Designing a minibinder against a viral A-type inclusion protein

The target is the viral A-type inclusion protein from Phnomibacter, or possibly one domain of it.

Target sequence: MKTTVWALLALLSLAACKSNPKETSNTETSTAAAIPATLEDSMYKLVIAMHDEAMPKMNQLKGLQKTAQQQIDSLKATKNKANEMLMIRLEKVKLQLAAAEKGMDDWMAQFEPDPQQPTSEERGAYFKDQYEKAKVMRDNIFISLDSAAAIIR

Starting minibinder: SEEDEEEIAEIRAMVAELRRRLAEAEAAGDAAGQRRVFEEQQAVLEREKEFAEQIEPNEEVDEVGDEAAMFLYETFKPYLDAALRRRQQ

Predicted starting complex, target first:
């Protein structure tokens, strides 16, 4: 997407020619501010959406890891070999949940909401790449929760 | 141990102070303050993780770690939203 259309219209007037008590600008929702959203703005909103879908699950991820560990410990205490396969499955799910949680933590640690790229097109490309990464992070969280639901009551 | 209890208390105090600062930054619309709280809480969580690796697991250490991690998630949303508001201006 080209940022020049954005820059021309955004800088143009809506801030400059505004009258006093600061005019109809705040009610200008219908104005020809029908400037197409930039790639930068569109992709940033998609990144937020991925985060916002995943973040409410973080407490559940932690809780399920603890529940899985509690069930593993209980099964170990029985010293019954019939439980070995269930313990292995619980351990795998616990690790999957932990990896999904780490995925959010790692994503947050590297995401930059104000990237250094000098043009809107380059910042948009950064956010598009980050959206794809955030989508994978979100999907892994949901997959891990589904896996846990199949094994942890 | 007394040294372990002091570290737990210090971590909790750091989280409590950052929680107060986040509330102030949100009330003031202070995006730079929100960013600083997020970054400082990352450091607090890293400190807690290093501490937890050096001692035997116990319930209080687990609770402090969970508190620090959950607050980190609470700091991140305001940080993202502040940048969104800047883009809509």
């Amino acid at each position: 997407m080209k940022t020049t259309v954005w820059a021309l219209l955004a800088l143009l007037s809506l801030a400059a020619c505004k009258s006093n008590p600061k005019e109809t600008s705040n009610t200008e929702t219908s104005t020809a501010a029908a400037i197409p959203a930039t790639l930068e703005d569109s992709m940033y909103k998609l990144v937020i959406a991925m985060h916002d879908e995943a973040m409410p699950k973080m407490n559940q991820l932690k809780g399920l890891q603890k529940t899985a560990q509690q069930q593993i410990d209980s099964l170990k205490a029985t010293k019954n070999k019939a439980n070995e396969m269930l313990m292995i499955r619980l351990e795998k799910v616990k690790l999957q949940l932990a990896a999904a949680e780490k995925g959010m933590d790692d994503w947050m640690a590297q995401f930059e909401p104000d990237p250094q790229q000098p043009t809107s097109e380059e910042r948009g490309a950064y956010f598009k790449d980050q959206y794809e990464k955030a989508k994978v992070m979100r999907d892994n969280i949901f997959i891990s929760l589904d896996s846990a639901a199949a094994i942890i009551r | 141990s007394e040294e372990d209890e002091e570290e737990i208390a210090e971590i909790r105090a750091m989280v409590a102070e950052l929680r107060r600062r986040l509330a102030e930054a949100e009330a003031a619309g202070d995006a730079a303050g929100q960013r600083r709280v997020f970054e400082e809480q990352q450091a607090v969580l890293e400190r807690e993780k290093e501490f937890a690796e050096q001692i035997e697991p116990n319930e209080e250490v687990d609770e402090v770690g969970d508190e620090a991690a959950m607050f980190l998630y609470e700091t991140f949303k305001p940080y993202l939203d502040a940048a969104l508001r800047r883009r809509q201006q």

All structures and binding effects described here are computed predictions, and none is a measurement.

Round 1. The starting binder receives Lys49Met in helix 2 and Glu63Asp in helix 3. Lys49 only grazes the target's Asp105, and Glu63 has no lasting contact. The variant ranks worse, so the starting design remains the running best. Neither new side chain engages the target. Losing a positive charge near an acidic residue may matter, but these sparse contacts do not settle the cause.

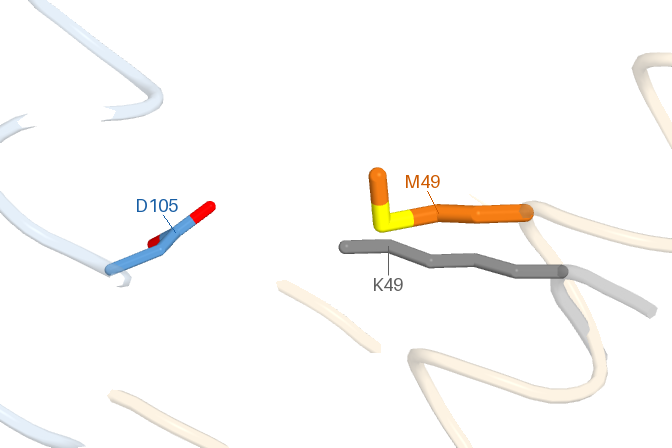
Lys49Met beside the target's Asp105, with the old side chain in gray, the new one in orange and the target in blue. The close-ups each come from a single predicted structure, whose polar contacts are dashed; the text follows the consensus of the predictions, so the two can differ.

Round 2. Phe38Ala in helix 2 is paired with Leu72Phe in helix 3. Both original side chains rest against the target's Met108. The pair is predicted to be strongly deleterious and is discarded. No reliable pose emerges, so there are no new contacts to read. Shrinking one hydrophobic side chain while enlarging the other may spoil the fit around that methionine.

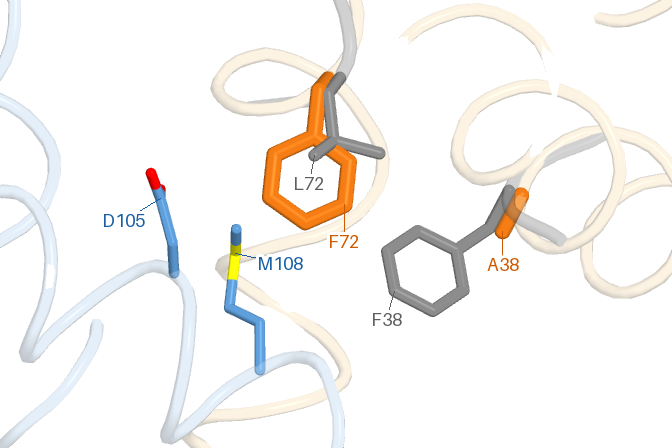
Leu72Phe and Phe38Ala near the target's Asp105 and Met108, with the variant overlaid on the earlier pose.

Round 3. The substitutions are Glu46Arg in helix 2 and Ala83Arg in helix 3. Glu46 makes no steady contact, while Ala83 lies against the target's Tyr44. Predicted binding is improved, and this variant becomes the running best.

Arg46 hydrogen-bonds to the backbone of the target's Ala109. Arg83 forms salt bridges with the target's Glu40 and Asp114, hydrogen-bonds to the Pro113 backbone and packs against Tyr44, Pro113 and Phe127, though it also nears the like-charged Arg123. The pose shifts, bringing the binder's Gln42 to the target's Met108 backbone and breaking the salt bridges to Glu112 and Lys66. Long, positive side chains plausibly suit this acidic surface, but the credit cannot be divided between the two.

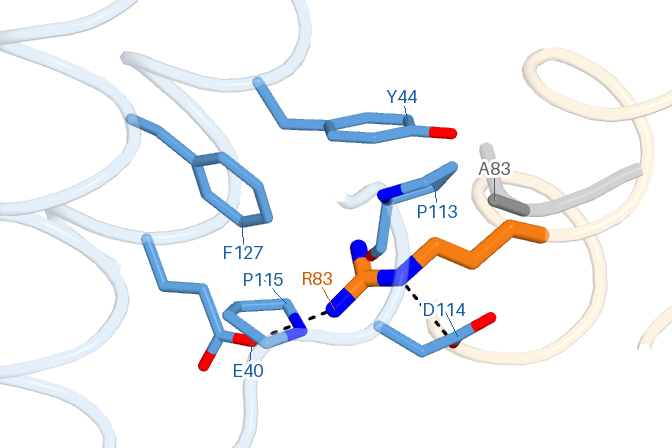
Ala83Arg among the target's Glu40, Tyr44, Pro113, Asp114 and Phe127.

Round 4. Gln42Phe and Leu45Phe both alter helix 2. Gln42 hydrogen-bonds to the backbone of the target's Met108 and Phe111, and both original residues touch its Ala109. Computed binding goes down sharply, and neither substitution is kept. Phe45 lies against the target's Asp105 and Ala109, but Phe42 only brushes Met108. A phenyl ring cannot replace an amide's hydrogen bonds, which probably contributes to the loss.

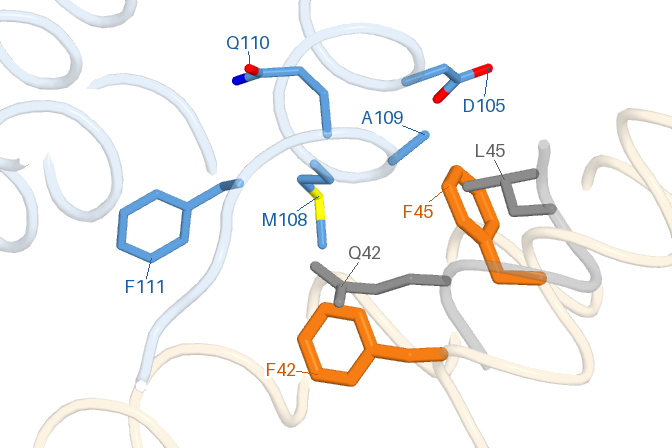
Gln42Phe and Leu45Phe facing the target's Asp105, Met108, Ala109 and Phe111.

Round 5. Arg46Lys is combined with Tyr73Phe in helix 3. Arg46 holds the backbone of the target's Ala109, while Tyr73 lies across its Met55, Met58 and Met108 and hydrogen-bonds to Asp105. This design ranks far worse than the running best. The complex cannot be modelled with confidence. Although both substitutions look conservative, one removes a guanidinium group and the other a hydroxyl, and either polar group could be important.

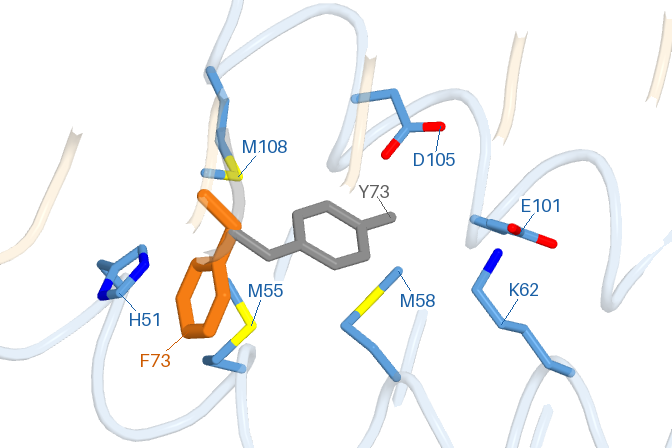
Tyr73Phe near the target's Met55, Met58, Asp105 and Met108, with the variant overlaid on the earlier pose.

Round 6. Leu45Phe is now tested alone, replacing a leucine that touches the target's Ala109. It is predicted to be deleterious and is dropped. The ring contacts the target's Asp105 and Ala109, while the binder's Lys49 trades its salt bridge with Asp105 for one with Asp106, and its Asp66 loses the target's Lys62. The added bulk seems to disturb other contacts. Since the decline is smaller than in round 4, Gln42Phe probably carried a cost of its own there.

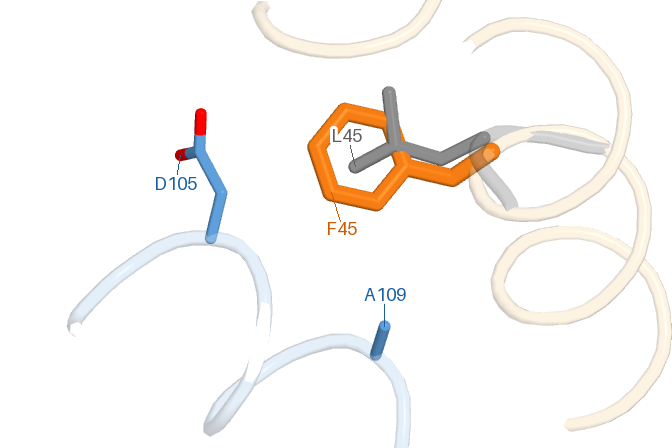
Leu45Phe beside the target's Asp105 and Ala109, with the old binder overlaid on the new pose.

Round 7. Ala52Arg changes a helix 2 residue that has no steady contact with the target. Predicted binding is reduced, and alanine stays. The arginine finds no partner on the target either, so the contacts do not explain the result. Adding positive charge is evidently not enough in itself.

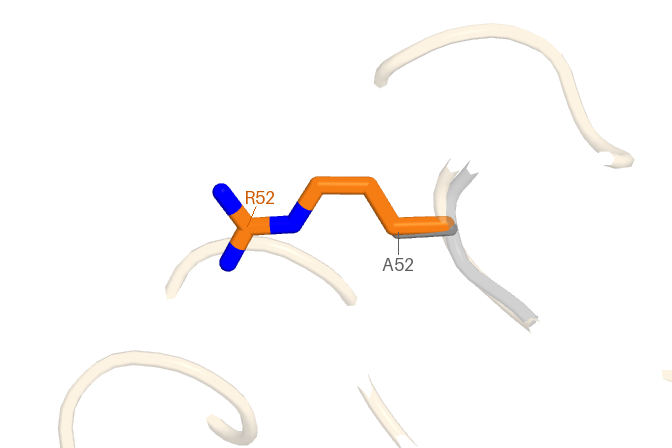
Ala52Arg, with no target residue near enough to be drawn.

Round 8. Tyr73Arg replaces the ring that covers the target's Met55, Met58 and Met108 and hydrogen-bonds to its Asp105. Computed binding goes up, and the variant takes over as the running best.

Arg73 keeps all three methionine contacts and forms salt bridges with the target's Glu101 and Asp105. The site offers a hydrophobic surface with an acidic rim, which arginine probably suits by laying its aliphatic stem on the first and its charged tip on the second. Elsewhere, the binder's Lys49 switches from the target's Asp105 to Asp106, and Arg83 loses its salt bridge with the target's Glu40.

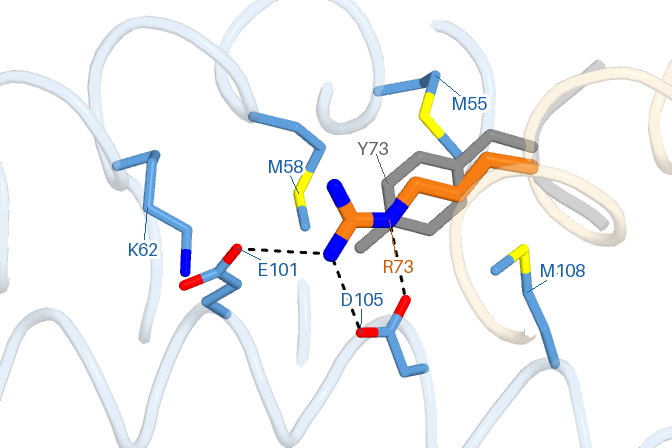
Tyr73Arg among the target's Met55, Met58, Glu101, Asp105 and Met108.

Round 9. Arg73Tyr is tried together with Lys77His, one turn along helix 3. Arg73 pairs with the target's Glu101 and Asp105, and Lys77 with its Asp52. Predicted binding is greatly reduced, so both original residues stay. Tyr73 retains the methionine contacts, but three salt bridges give way to hydrogen bonds with the target's Asp105 and Asp52. The pose shifts, and helix 2 loses several contacts. Undoing round 8 presumably explains part of the drop, and the mostly uncharged histidine may add to it.

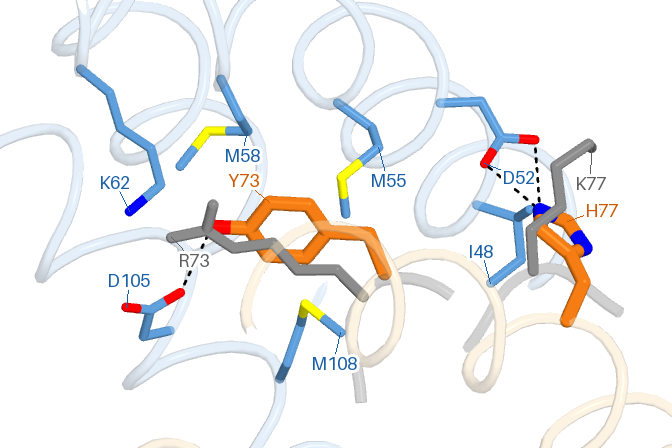
Arg73Tyr and Lys77His opposite the target's Asp52, Met55, Met58, Asp105 and Met108.

Round 10. Phe76Trp and Arg83Asn both lie in helix 3. Phe76 nestles among the target's His51, Trp107, Met108 and Phe111, and Arg83 forms a salt bridge with its Asp114. The combination ranks worse and is set aside. Trp76 keeps the same four neighbors and adds a hydrogen bond to His51, while Asn83 hydrogen-bonds to the target's Tyr44 and Asp114. The lost charge pair or the larger ring could outweigh these new bonds.

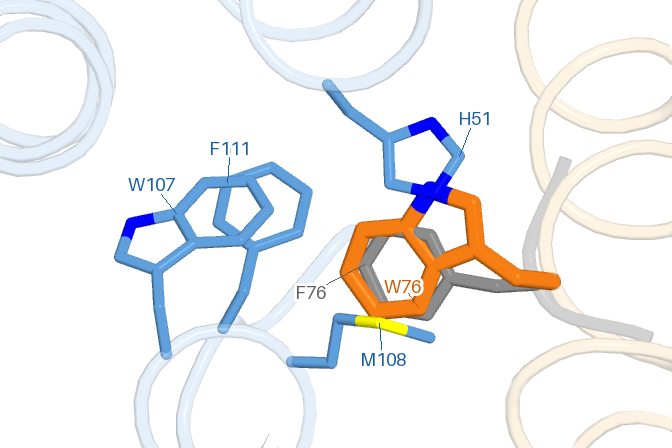
Phe76Trp among the target's His51, Trp107, Met108 and Phe111.

Round 11. Leu80Phe changes a helix 3 residue that fits against the target's Tyr44, Ile48, Phe111 and Pro113, with a backbone hydrogen bond to Tyr44. Computed binding goes down steeply, and leucine is retained. Phe80 still touches the first three residues but loses Pro113 and the hydrogen bond. Although the binder's Arg83 regains the target's Glu40, the likely lesson is that this hydrophobic site accommodates a branched side chain better than a broad, rigid ring.

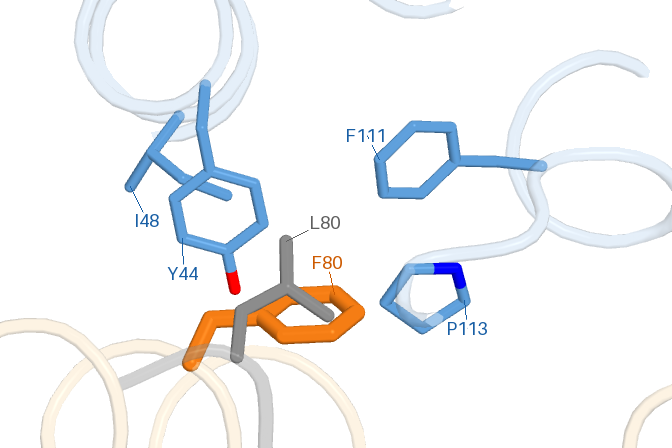
Leu80Phe against the target's Tyr44, Ile48, Phe111 and Pro113.

Round 12. Phe76Tyr adds a hydroxyl to the ring lying among the target's His51, Trp107, Met108 and Phe111. The substitution is predicted to be deleterious and is not adopted. Tyr76 loses Phe111 and gains no hydrogen bond to the target, and the binder's Leu80 no longer packs against the target's Tyr44. This pocket may have little tolerance for extra size or polarity, a reading that also fits the tryptophan variant.

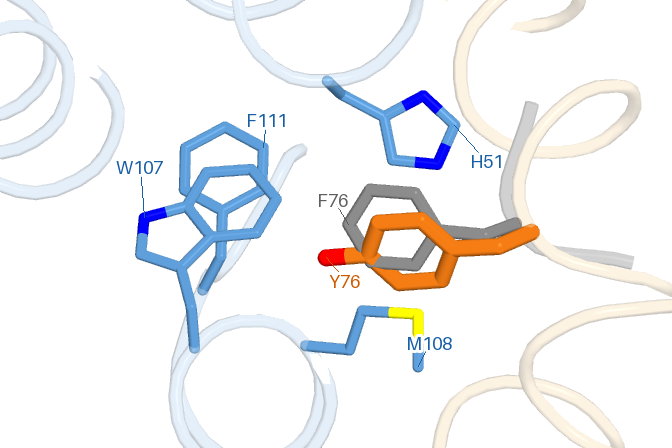
Phe76Tyr within the target's His51, Trp107, Met108 and Phe111.

Round 13. Arg87Tyr lies near the end of helix 3, where the arginine pairs with the target's Glu40, hydrogen-bonds to its Pro113 backbone and touches Phe127. Predicted binding is essentially unchanged, and the running best stands. Tyr87 makes no lasting contact, but the binder's Arg83 picks up both the salt bridge and the backbone hydrogen bond. The two arginines therefore appear partly redundant.

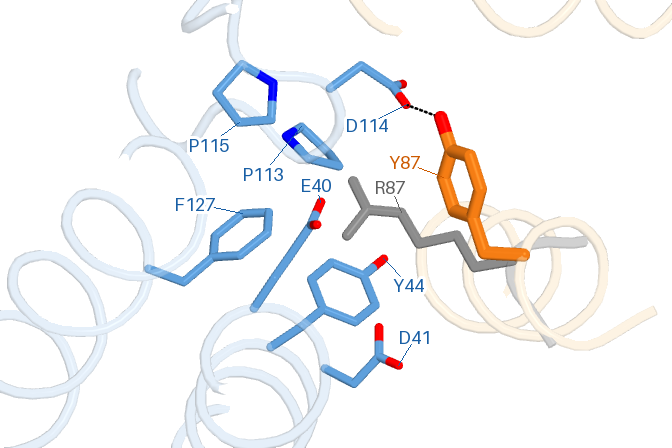
Arg87Tyr near the target's Glu40, Tyr44, Pro113, Asp114 and Phe127.

Round 14. Phe38Tyr is paired with Asp66Asn in helix 3. Phe38 now rests on the target's Pro113, and Asp66 forms a salt bridge with its Lys62. The pair is predicted to be about neutral and is not carried forward. Neither new residue keeps a steady contact with the target. The original contacts may contribute little, or small rearrangements elsewhere may offset their loss.

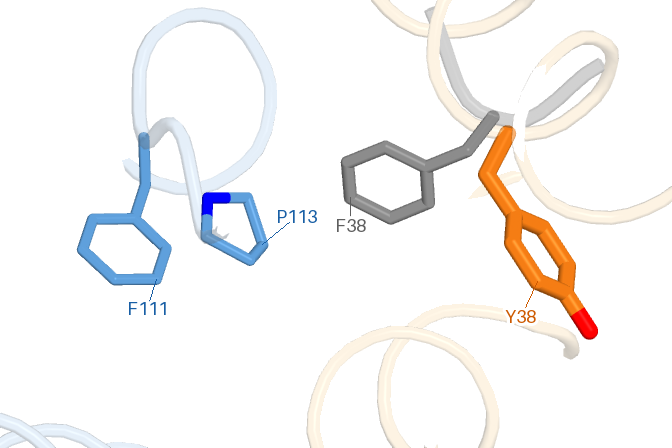
Phe38Tyr near the target's Phe111 and Pro113.

Round 15. Gln42Thr accompanies Arg73Gln. Gln42 hydrogen-bonds to the backbone of the target's Met108 and Phe111, and Arg73 spans its three methionines and the acidic pair Glu101 and Asp105. The variant ranks far worse and is rejected. Thr42 touches the target's Asp105 and Ala109 but makes neither backbone bond. Gln73 keeps only Met55 and hydrogen-bonds to the target's Asn59. Both replacements probably lack the necessary reach, and glutamine also lacks the charge, though their effects cannot be separated.

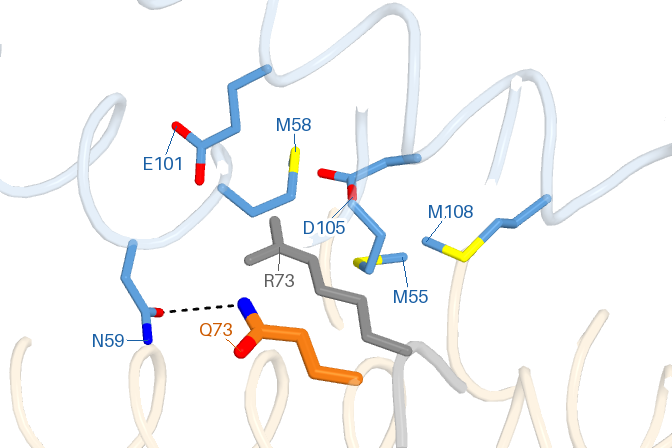
Arg73Gln near the target's Met55, Met58, Asn59, Glu101, Asp105 and Met108.

The best design overall comes from round 8 and carries Glu46Arg, Tyr73Arg and Ala83Arg. It ranks far better than the start, and its interface is predicted with confidence.

Final minibinder: SEEDEEEIAEIRAMVAELRRRLAEAEAAGDAAGQRRVFEEQQAVLRREKEFAEQIEPNEEVDEVGDEAAMFLRETFKPYLDARLRRRQQ

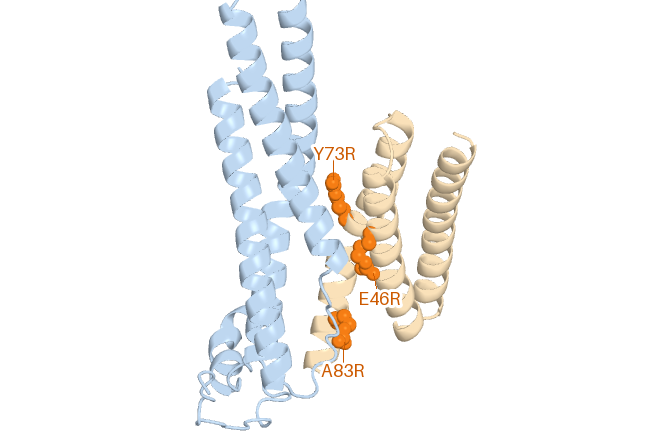
The final complex, with the target in pale blue, the binder in pale orange and the side chains that differ from the start as orange spheres.

The predictions favor a closely fitted hydrophobic center on the binder's helix 3. Phenylalanine at 76 suits the target's His51, Trp107, Met108 and Phe111, and leucine at 80 suits the site around its Tyr44 and Ile48. The binder's Leu72 and Leu84 extend this surface, although neither was changed alone.

Around that center, the predictions favor long, positive side chains that reach acidic partners. The clearest case is the binder's Arg73, which covers the target's methionines and pairs with Glu101 and Asp105. Evidence from paired substitutions also supports Lys77 opposite the target's Asp52 and Arg83 opposite its Asp114, while Arg87 appears replaceable when Arg83 is present. On helix 2, the favored residues are Gln42 and Arg46, which hydrogen-bond to the target's backbone, with leucine at 45.

The predictions argue against enlarging the binder's side chains at 45, 76 and 80, giving up the hydrogen bonds at 42 or the charge at 73, and adding an arginine at 52, where it finds no partner.